A phenylalanine sits in a loop of thymidine kinase, our target, and side chains from three helices of an 86-residue minibinder gather around it. Every structure and binding change described here is computed by a model, not measured.

Target sequence: MAQLYYKYGTMNSGKTIEILKVAHNYEEQGKPVVIMTSALDTRDGFGIVSSRIGMRREAIPISNDMDIFTFIAQLEEKPYCVLIDESQFLSKQNVYDLARVVDELNVPVMAFGLKNDFQNNLFEGSKHLLLLADKIDEIKTICQYCSKKATMVLRIENGKPVYEGDQIQIGGNETYIPVCRKHYFNPEI

Starting binder: MSKEEALREVRDFLRSPEFKEFVREYRRRRGSNSSRVVRLASRLARKAARLLARLKDDRDPEVRRLVRLLRYVLAFLKFIVRRAAQ

The two are predicted to dock like this:
Amino acid sequence: MAQLYYKYGTMNSGKTIEILKVAHNYEEQGKPVVIMTSALDTRDGFGIVSSRIGMRREAIPISNDMDIFTFIAQLEEKPYCVLIDESQFLSKQNVYDLARVVDELNVPVMAFGLKNDFQNNLFEGSKHLLLLADKIDEIKTICQYCSKKATMVLRIENGKPVYEGDQIQIGGNETYIPVCRKHYFNPEI
Amino acid sequence: MSKEEALREVRDFLRSPEFKEFVREYRRRRGSNSSRVVRLASRLARKAARLLARLKDDRDPEVRRLVRLLRYVLAFLKFIVRRAAQ
Repeated sequence: MAQLYYKYGTMNSGKTIEILKVAHNYEEQGKPVVIMTSALDTRDGFGIVSSRIGMRREAIPISNDMDIFTFIAQLEEKPYCVLIDESQFLSKQNVYDLARVVDELNVPVMAFGLKNDFQNNLFEGSKHLLLLADKIDEIKTICQYCSKKATMVLRIENGKPVYEGDQIQIGGNETYIPVCRKHYFNPEI
Repeated sequence: MSKEEALREVRDFLRSPEFKEFVREYRRRRGSNSSRVVRLASRLARKAARLLARLKDDRDPEVRRLVRLLRYVLAFLKFIVRRAAQ
């Protein structure tokens, strides 16, 4: 039976590489997949899923009000899997639509994204994926400052850590660093 | 058309200024005028359909993957147009 998968990790956790590997594996067997990403992603133009090693695939952009279930249901060639990048930016309705794709169309859905923002609040999409997913896996990364697992992201603006601000900033000068909890509170900047 | 030409044409279409404008407007549609998004989607859908018609009978495996991608892109563009009509 099809399942809803949620795979979360911090920055540079290899989420995008895994999406591209899964898509490749299906397509090598002649099994088409649909790759989608949040329209809020400001990188690379038309919904492009890009890894840091240069692998790229086109992805259909998701707006927060898109009826994903009807979109998938009407495809002439049903996908063997739906792959979602930047899943933290999905709306509640988007996540419920993905569950309907699984349950009513018997199409597996794999959603990839961040879990918590830089203030350790849940993103809206991440909250609902944690509640609705059948399988939840962490894609592990290493803290920038030590060998422990990174579980948080540190926002850096103008060379300094920032612990308050808007969850989503477009066009700013911020950077994000994966860190463990210890180095979130005591960064070595 | 050759495999190399097919790859180039699909990439040029998806990276065209018109497609980039569509994506930018689609991202902004929270509170923006959706008629511009629909007009862009309609024009791009016609272009996608014409490109598909030129490629649909090609048997090369890489071209067939491009055809599947274009079918999903076309379905998405049509979905945007149909949703606005409701």

Substitutions are always in the binder, while three-letter names, such as that loop's Phe46, refer to the target unless marked otherwise. Each design is compared with the baseline, the best binder so far.

## Design 1

Problem: Leucine 14 touches Phe46 and Glu58, while tyrosine 72 lies against Pro32, Val34 and Leu75. What if they become methionine and arginine, respectively?

Solution: Predicted affinity falls sharply. Methionine keeps only Phe46. Arginine hydrogen-bonds to the Val33 backbone but packs against Val34 alone, so lost nonpolar contact is a likely cause.

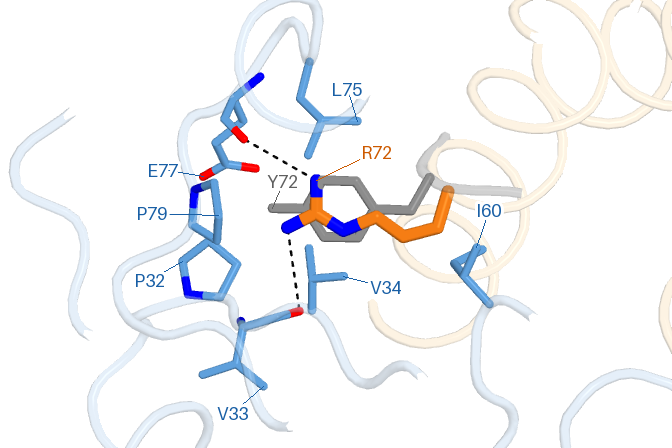
Tyrosine 72 to arginine near Val34 and Leu75, with the old side chain gray, the new one orange and target residues blue. In every panel, a dashed line is a polar contact in that particular model; a bond that most other predictions lack is treated as absent in the text.

## Design 2

Problem: Valine 23 touches Phe46, and leucine 69 touches Glu58. What comes of changing valine 23 to methionine and leucine 69 to phenylalanine?

Solution: The ranking holds level, and the baseline stays. Methionine adds Thr42, Gly45 and Pro61, and phenylalanine adds Phe46. The contacts don't explain the absence of a gain.

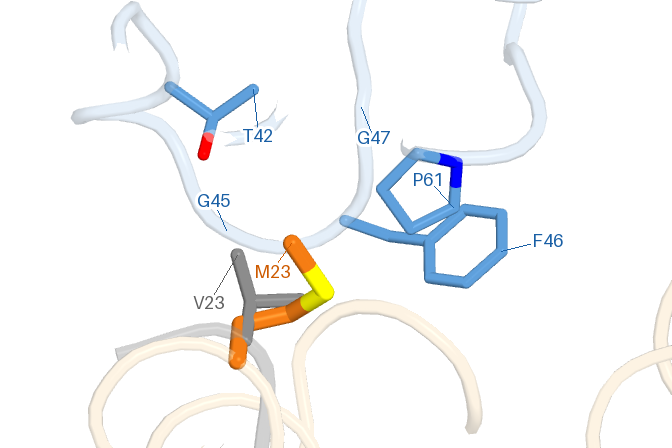
Valine 23 to methionine, beside Phe46 and Pro61.

## Design 3

Problem: Valine 23 to methionine and leucine 69 to phenylalanine return, joined by aspartate 58 to histidine and phenylalanine 79 to leucine. The aspartate has no lasting contact, while phenylalanine 79 touches Met66, Asp67, Thr70 and Phe71. How do the four fare?

Solution: The design ranks higher, and all four carry forward. Phenylalanine 69 now spans Phe46, Glu58, Ala59 and Ile60, while leucine 79 keeps Thr70 and Phe71. The smaller leucine may let their shared helix settle better, though its effect isn't isolated.

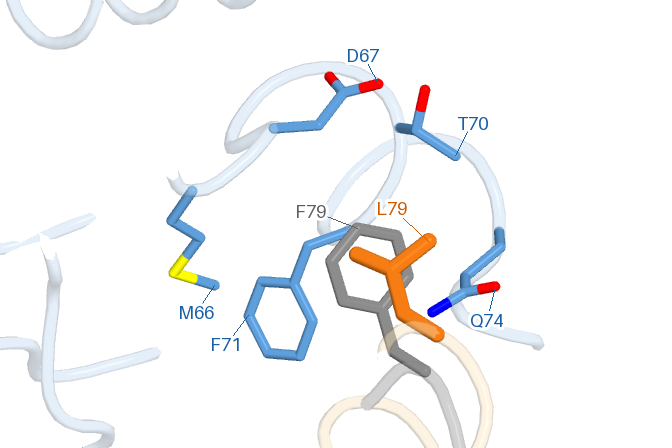
Phenylalanine 79 to leucine, beside Thr70 and Phe71.

## Design 4

Problem: Consider tyrosine 26 to tryptophan, arginine 29 to glutamate, phenylalanine 69 to leucine and tyrosine 72 to methionine. The first two originals hydrogen-bond to Ser63, the arginine also pairs with Asp65, and the last two share Ile60. What happens?

Solution: The design is predicted to bind far worse. Tryptophan touches Ala39, Pro61 and Ser63, but glutamate finds no partner, leucine keeps only Glu58 and methionine only Val34. Uncovering Ile60 and breaking the salt bridge may both contribute.

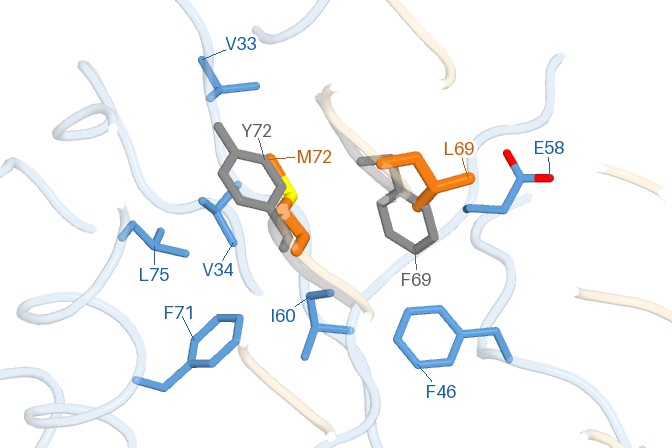
Tyrosine 72 to methionine and phenylalanine 69 to leucine, near Val34, Glu58 and Ile60.

## Design 5

Problem: Phenylalanine 19 rests on Phe46, and serine 32 grazes Asp65. What if they become methionine and alanine?

Solution: Predicted affinity rises, giving a new baseline. Methionine keeps Phe46, alanine makes no lasting contact, and the binder's Tyr26 gains Ala39, Pro61 and a bond to the Ser63 backbone. A flexible side chain at 19 might ease that fit.

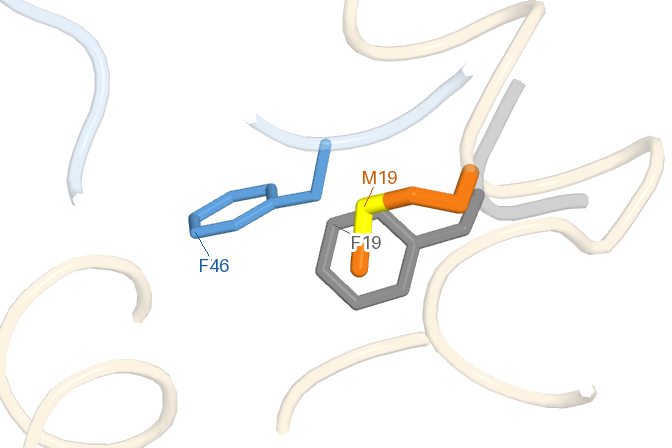
Phenylalanine 19 to methionine, beside Phe46.

## Design 6

Problem: Arginine 29 bonds to Ser63 and Asp65, and leucine 66 leans on Glu58. What about arginine 29 to asparagine with leucine 66 to glutamine?

Solution: The predicted effect is neutral, and neither is kept. Asparagine loses both partners and glutamine only brushes Glu58, suggesting these contacts are dispensable.

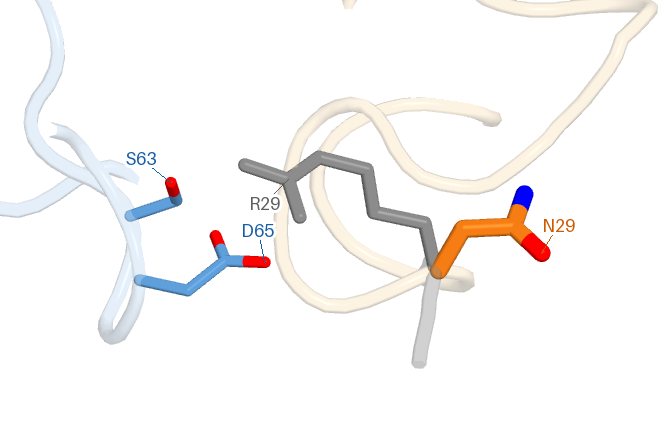
Arginine 29 to asparagine, near Ser63 and Asp65.

## Design 7

Problem: Valine 73 touches Phe46, and arginine 83 pairs with Asp67. How do valine 73 to threonine and arginine 83 to proline fare?

Solution: Predicted affinity is about unchanged, so the baseline stands. Threonine, shaped much like valine, keeps Phe46. Proline loses the salt bridge, which apparently matters little this near the binder's end.

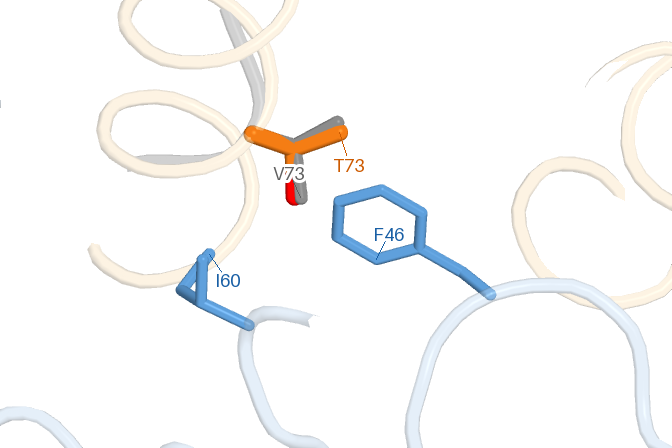
Valine 73 to threonine, beside Phe46 and Ile60.

## Design 8

Problem: Arginine 65, tyrosine 72 and arginine 82 all become lysine, alongside valine 73 to glutamate. The arginines contact Arg57 and Gln74, the tyrosine covers Val34, Ile60 and Leu75, and the valine meets Phe46. What follows?

Solution: The design ranks far lower. Lysines 65 and 82 lose the old partners, lysine 72 keeps only Val34, and glutamate sits against Phe46. Charges at 72 and 73 probably give up water without finding compensating partners.

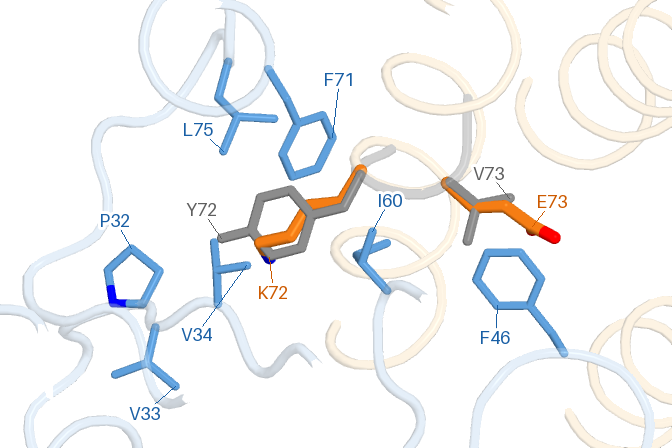
Tyrosine 72 to lysine and valine 73 to glutamate, near Val34, Phe46 and Ile60.

## Design 9

Problem: Methionine 19 touches Phe46, and the backbone of alanine 75 bonds to Gln74. What if they become leucine and isoleucine?

Solution: The ranking hardly moves, and neither carries forward. Leucine keeps Phe46, and isoleucine reaches Phe71, Gln74 and Leu75. The binder's Leu14 slips off Phe46, however, perhaps offsetting that added packing.

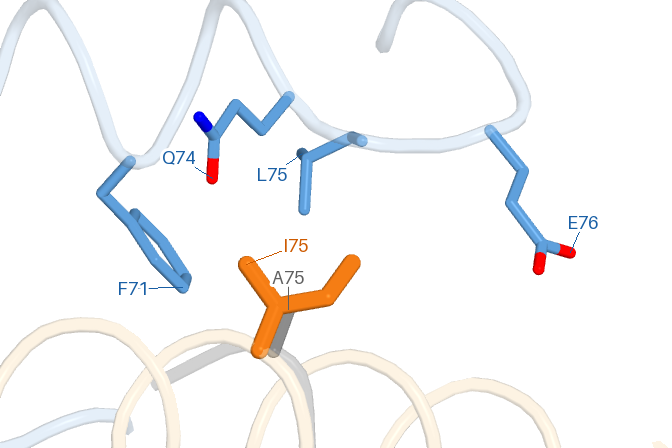
Alanine 75 to isoleucine, beside Phe71, Gln74 and Leu75.

## Design 10

Problem: Take methionine 19 to phenylalanine, methionine 23 to tryptophan, glycine 31 to tyrosine and tyrosine 72 to methionine. Both original methionines touch Phe46, the glycine skims Asp65, and tyrosine 72 covers Val34, Ile60 and Leu75. What is the net effect?

Solution: The set is expected to hurt. The new rings all find contacts, but position 72 loses Leu75 and the binder's Leu14 loses Phe46. Crowding around Phe46 and thinner packing at 72 are plausible causes.

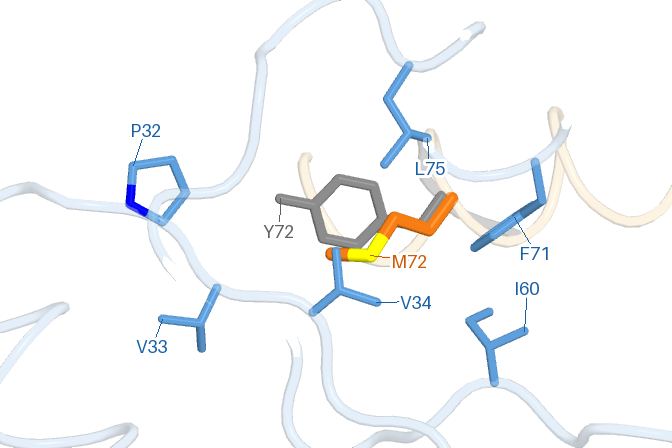
Tyrosine 72 to methionine, near Val34, Ile60 and Leu75.

## Design 11

Problem: Arginine 65 lies against the like-charged Arg57, and phenylalanine 69 bridges Phe46 and the Glu58–Ile60 strand. What about arginine 65 to glutamine with phenylalanine 69 to tyrosine?

Solution: Predicted affinity falls. Glutamine hydrogen-bonds to Glu27 and tyrosine to the Ala59 backbone, yet the binder's Leu14 and Tyr26 lose contacts. Accommodating the new bonds may disturb the fit elsewhere.

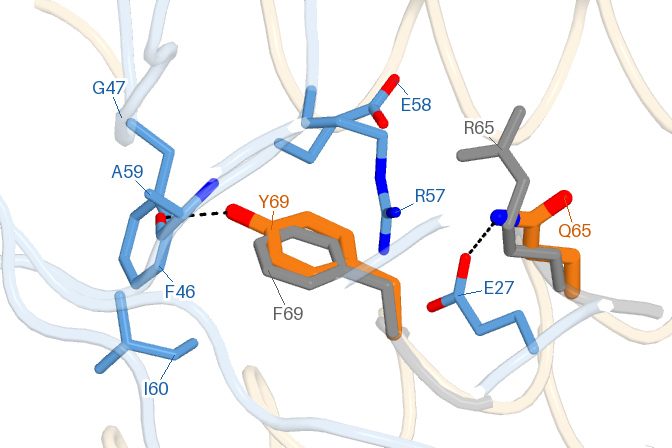
Phenylalanine 69 to tyrosine and arginine 65 to glutamine, near Glu27, Phe46 and Ala59.

## Design 12

Problem: Valine 73 meets Phe46, and alanine 75 bonds through its backbone to Gln74. What if they become aspartate and methionine?

Solution: The predicted effect is strongly negative. The model cannot place the binder reliably, so the new contacts are unknown. A charge facing Phe46 is a reasonable suspect, as in design 8.

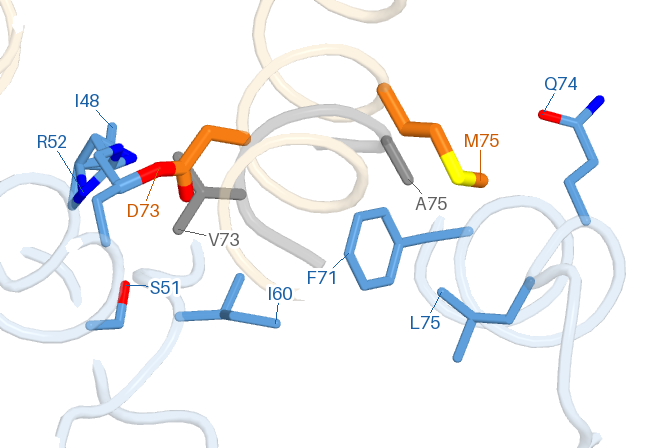
Valine 73 to aspartate and alanine 75 to methionine, shown with Ile60, Phe71 and Gln74.

## Design 13

Problem: This design changes arginine 15 to glutamine, lysine 20 to arginine, phenylalanine 69 to leucine and alanine 75 to glycine. The originals sit by Arg56, Gly45, Phe46 with the neighboring strand, and Gln74, respectively. Where does it rank?

Solution: It ranks lower. Leucine again reaches only Glu58, and the binder's Tyr72 loses Ile60. The missing ring may be responsible, although glycine could also loosen the helix.

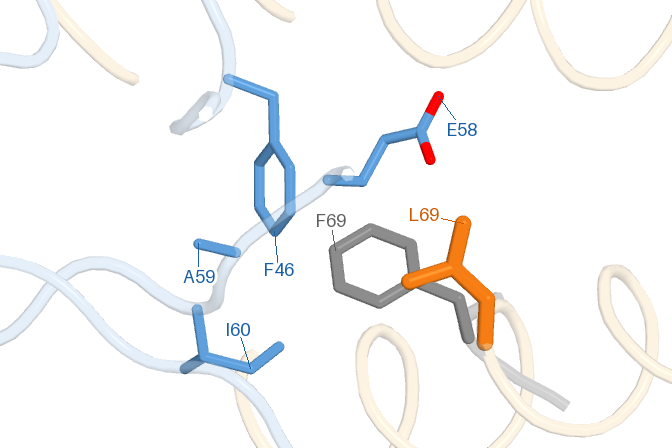
Phenylalanine 69 to leucine, beside Phe46, Glu58 and Ile60.

## Design 14

Problem: Methionines 19 and 23 share Phe46, and the latter also touches Pro61. What comes of methionine 19 to leucine with methionine 23 to tyrosine?

Solution: The design is predicted to bind worse. Both keep those contacts and tyrosine adds Gly45, but the binder's Leu14 and Tyr26 lose packing. As in design 10, a ring at 23 may displace its neighbors.

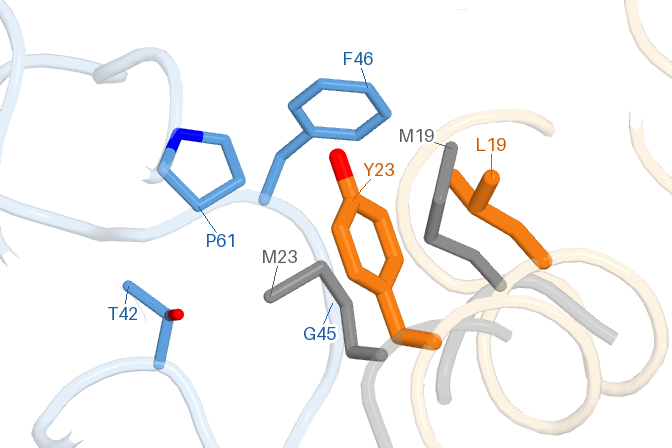
Methionine 23 to tyrosine and methionine 19 to leucine, near Gly45, Phe46 and Pro61.

## Design 15

Problem: Valine 38 has no regular target partner, and alanine 75 offers just its backbone bond to Gln74. What about valine 38 to alanine with alanine 75 to valine?

Solution: The pair is expected to help, and both join the baseline. Valine 75 nestles against Phe71, Gln74 and Leu75, while the binder's Arg68 pairs with Glu27. The added packing may contribute, though isoleucine, with a different companion substitution, reaches the same residues without a gain.

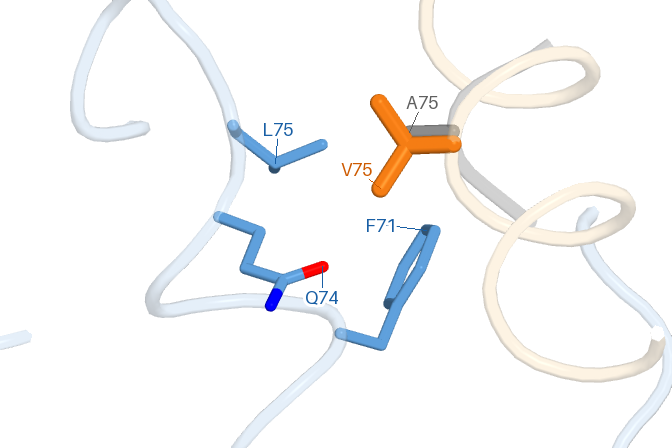
Alanine 75 to valine, beside Phe71, Gln74 and Leu75.

## Design 16

Problem: Arginine 15 sits near Arg56, and arginine 83 grazes Asp65 and Asp67. What if they become glutamine and lysine?

Solution: Predicted affinity stays about level, and neither is kept. Glutamine removes the like-charge pairing, and lysine brushes Asp67. Water may already screen these charges.

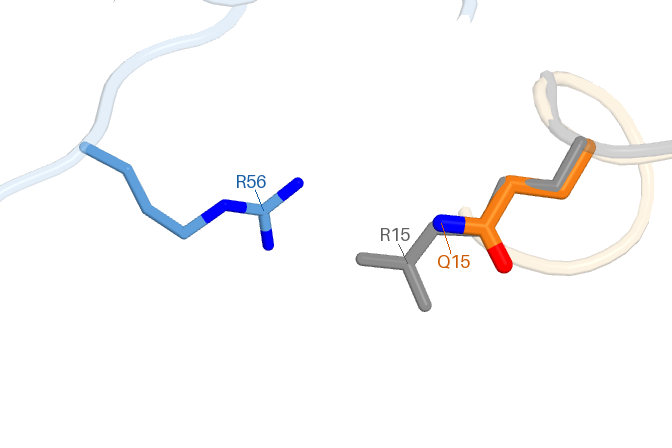
Arginine 15 to glutamine, near Arg56.

## What the target wants

Design 15 is the best overall, ranking far above the start with a confidently predicted interface. The binder carries seven new residues: Met19, Met23, Ala32, Ala38, His58, Phe69 and Val75, plus Leu79 as an eighth.

Final binder: MSKEEALREVRDFLRSPEMKEFMREYRRRRGANSSRVARLASRLARKAARLLARLKDHRDPEVRRLVRFLRYVLVFLKLIVRRAAQ

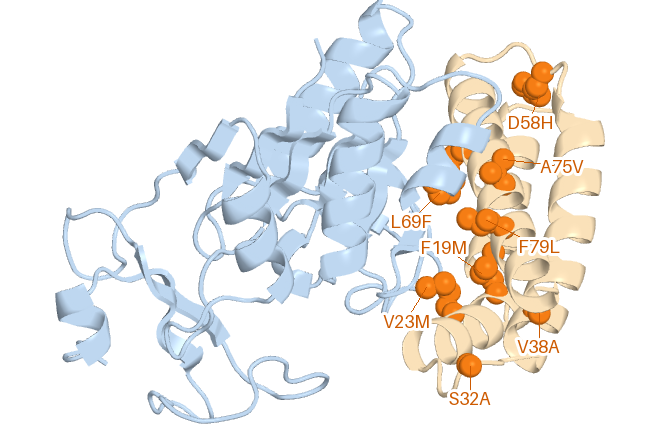
The final complex, with the target pale blue, the binder pale orange and side chains that differ from the start as orange spheres.

The predictions favor a nonpolar surface over the target's Phe46, Ile60 and Phe71. On the binder, that means flexible methionines at 19 and 23, phenylalanine at 69, tyrosine at 72, a small uncharged residue at 73, valine at 75 and leucine at 79. The binder's Leu14, Tyr26 and Phe76 complete the modelled interface. Because substitutions always come in groups, these preferences are inferences.

They also favor avoiding charges at binder positions 72 and 73, bulky rings at 23, and loss of the rings at 69 and 72. The salt bridges from positions 29 and 83 appear expendable, and extra hydrogen bonds do not seem to make up for disturbed packing.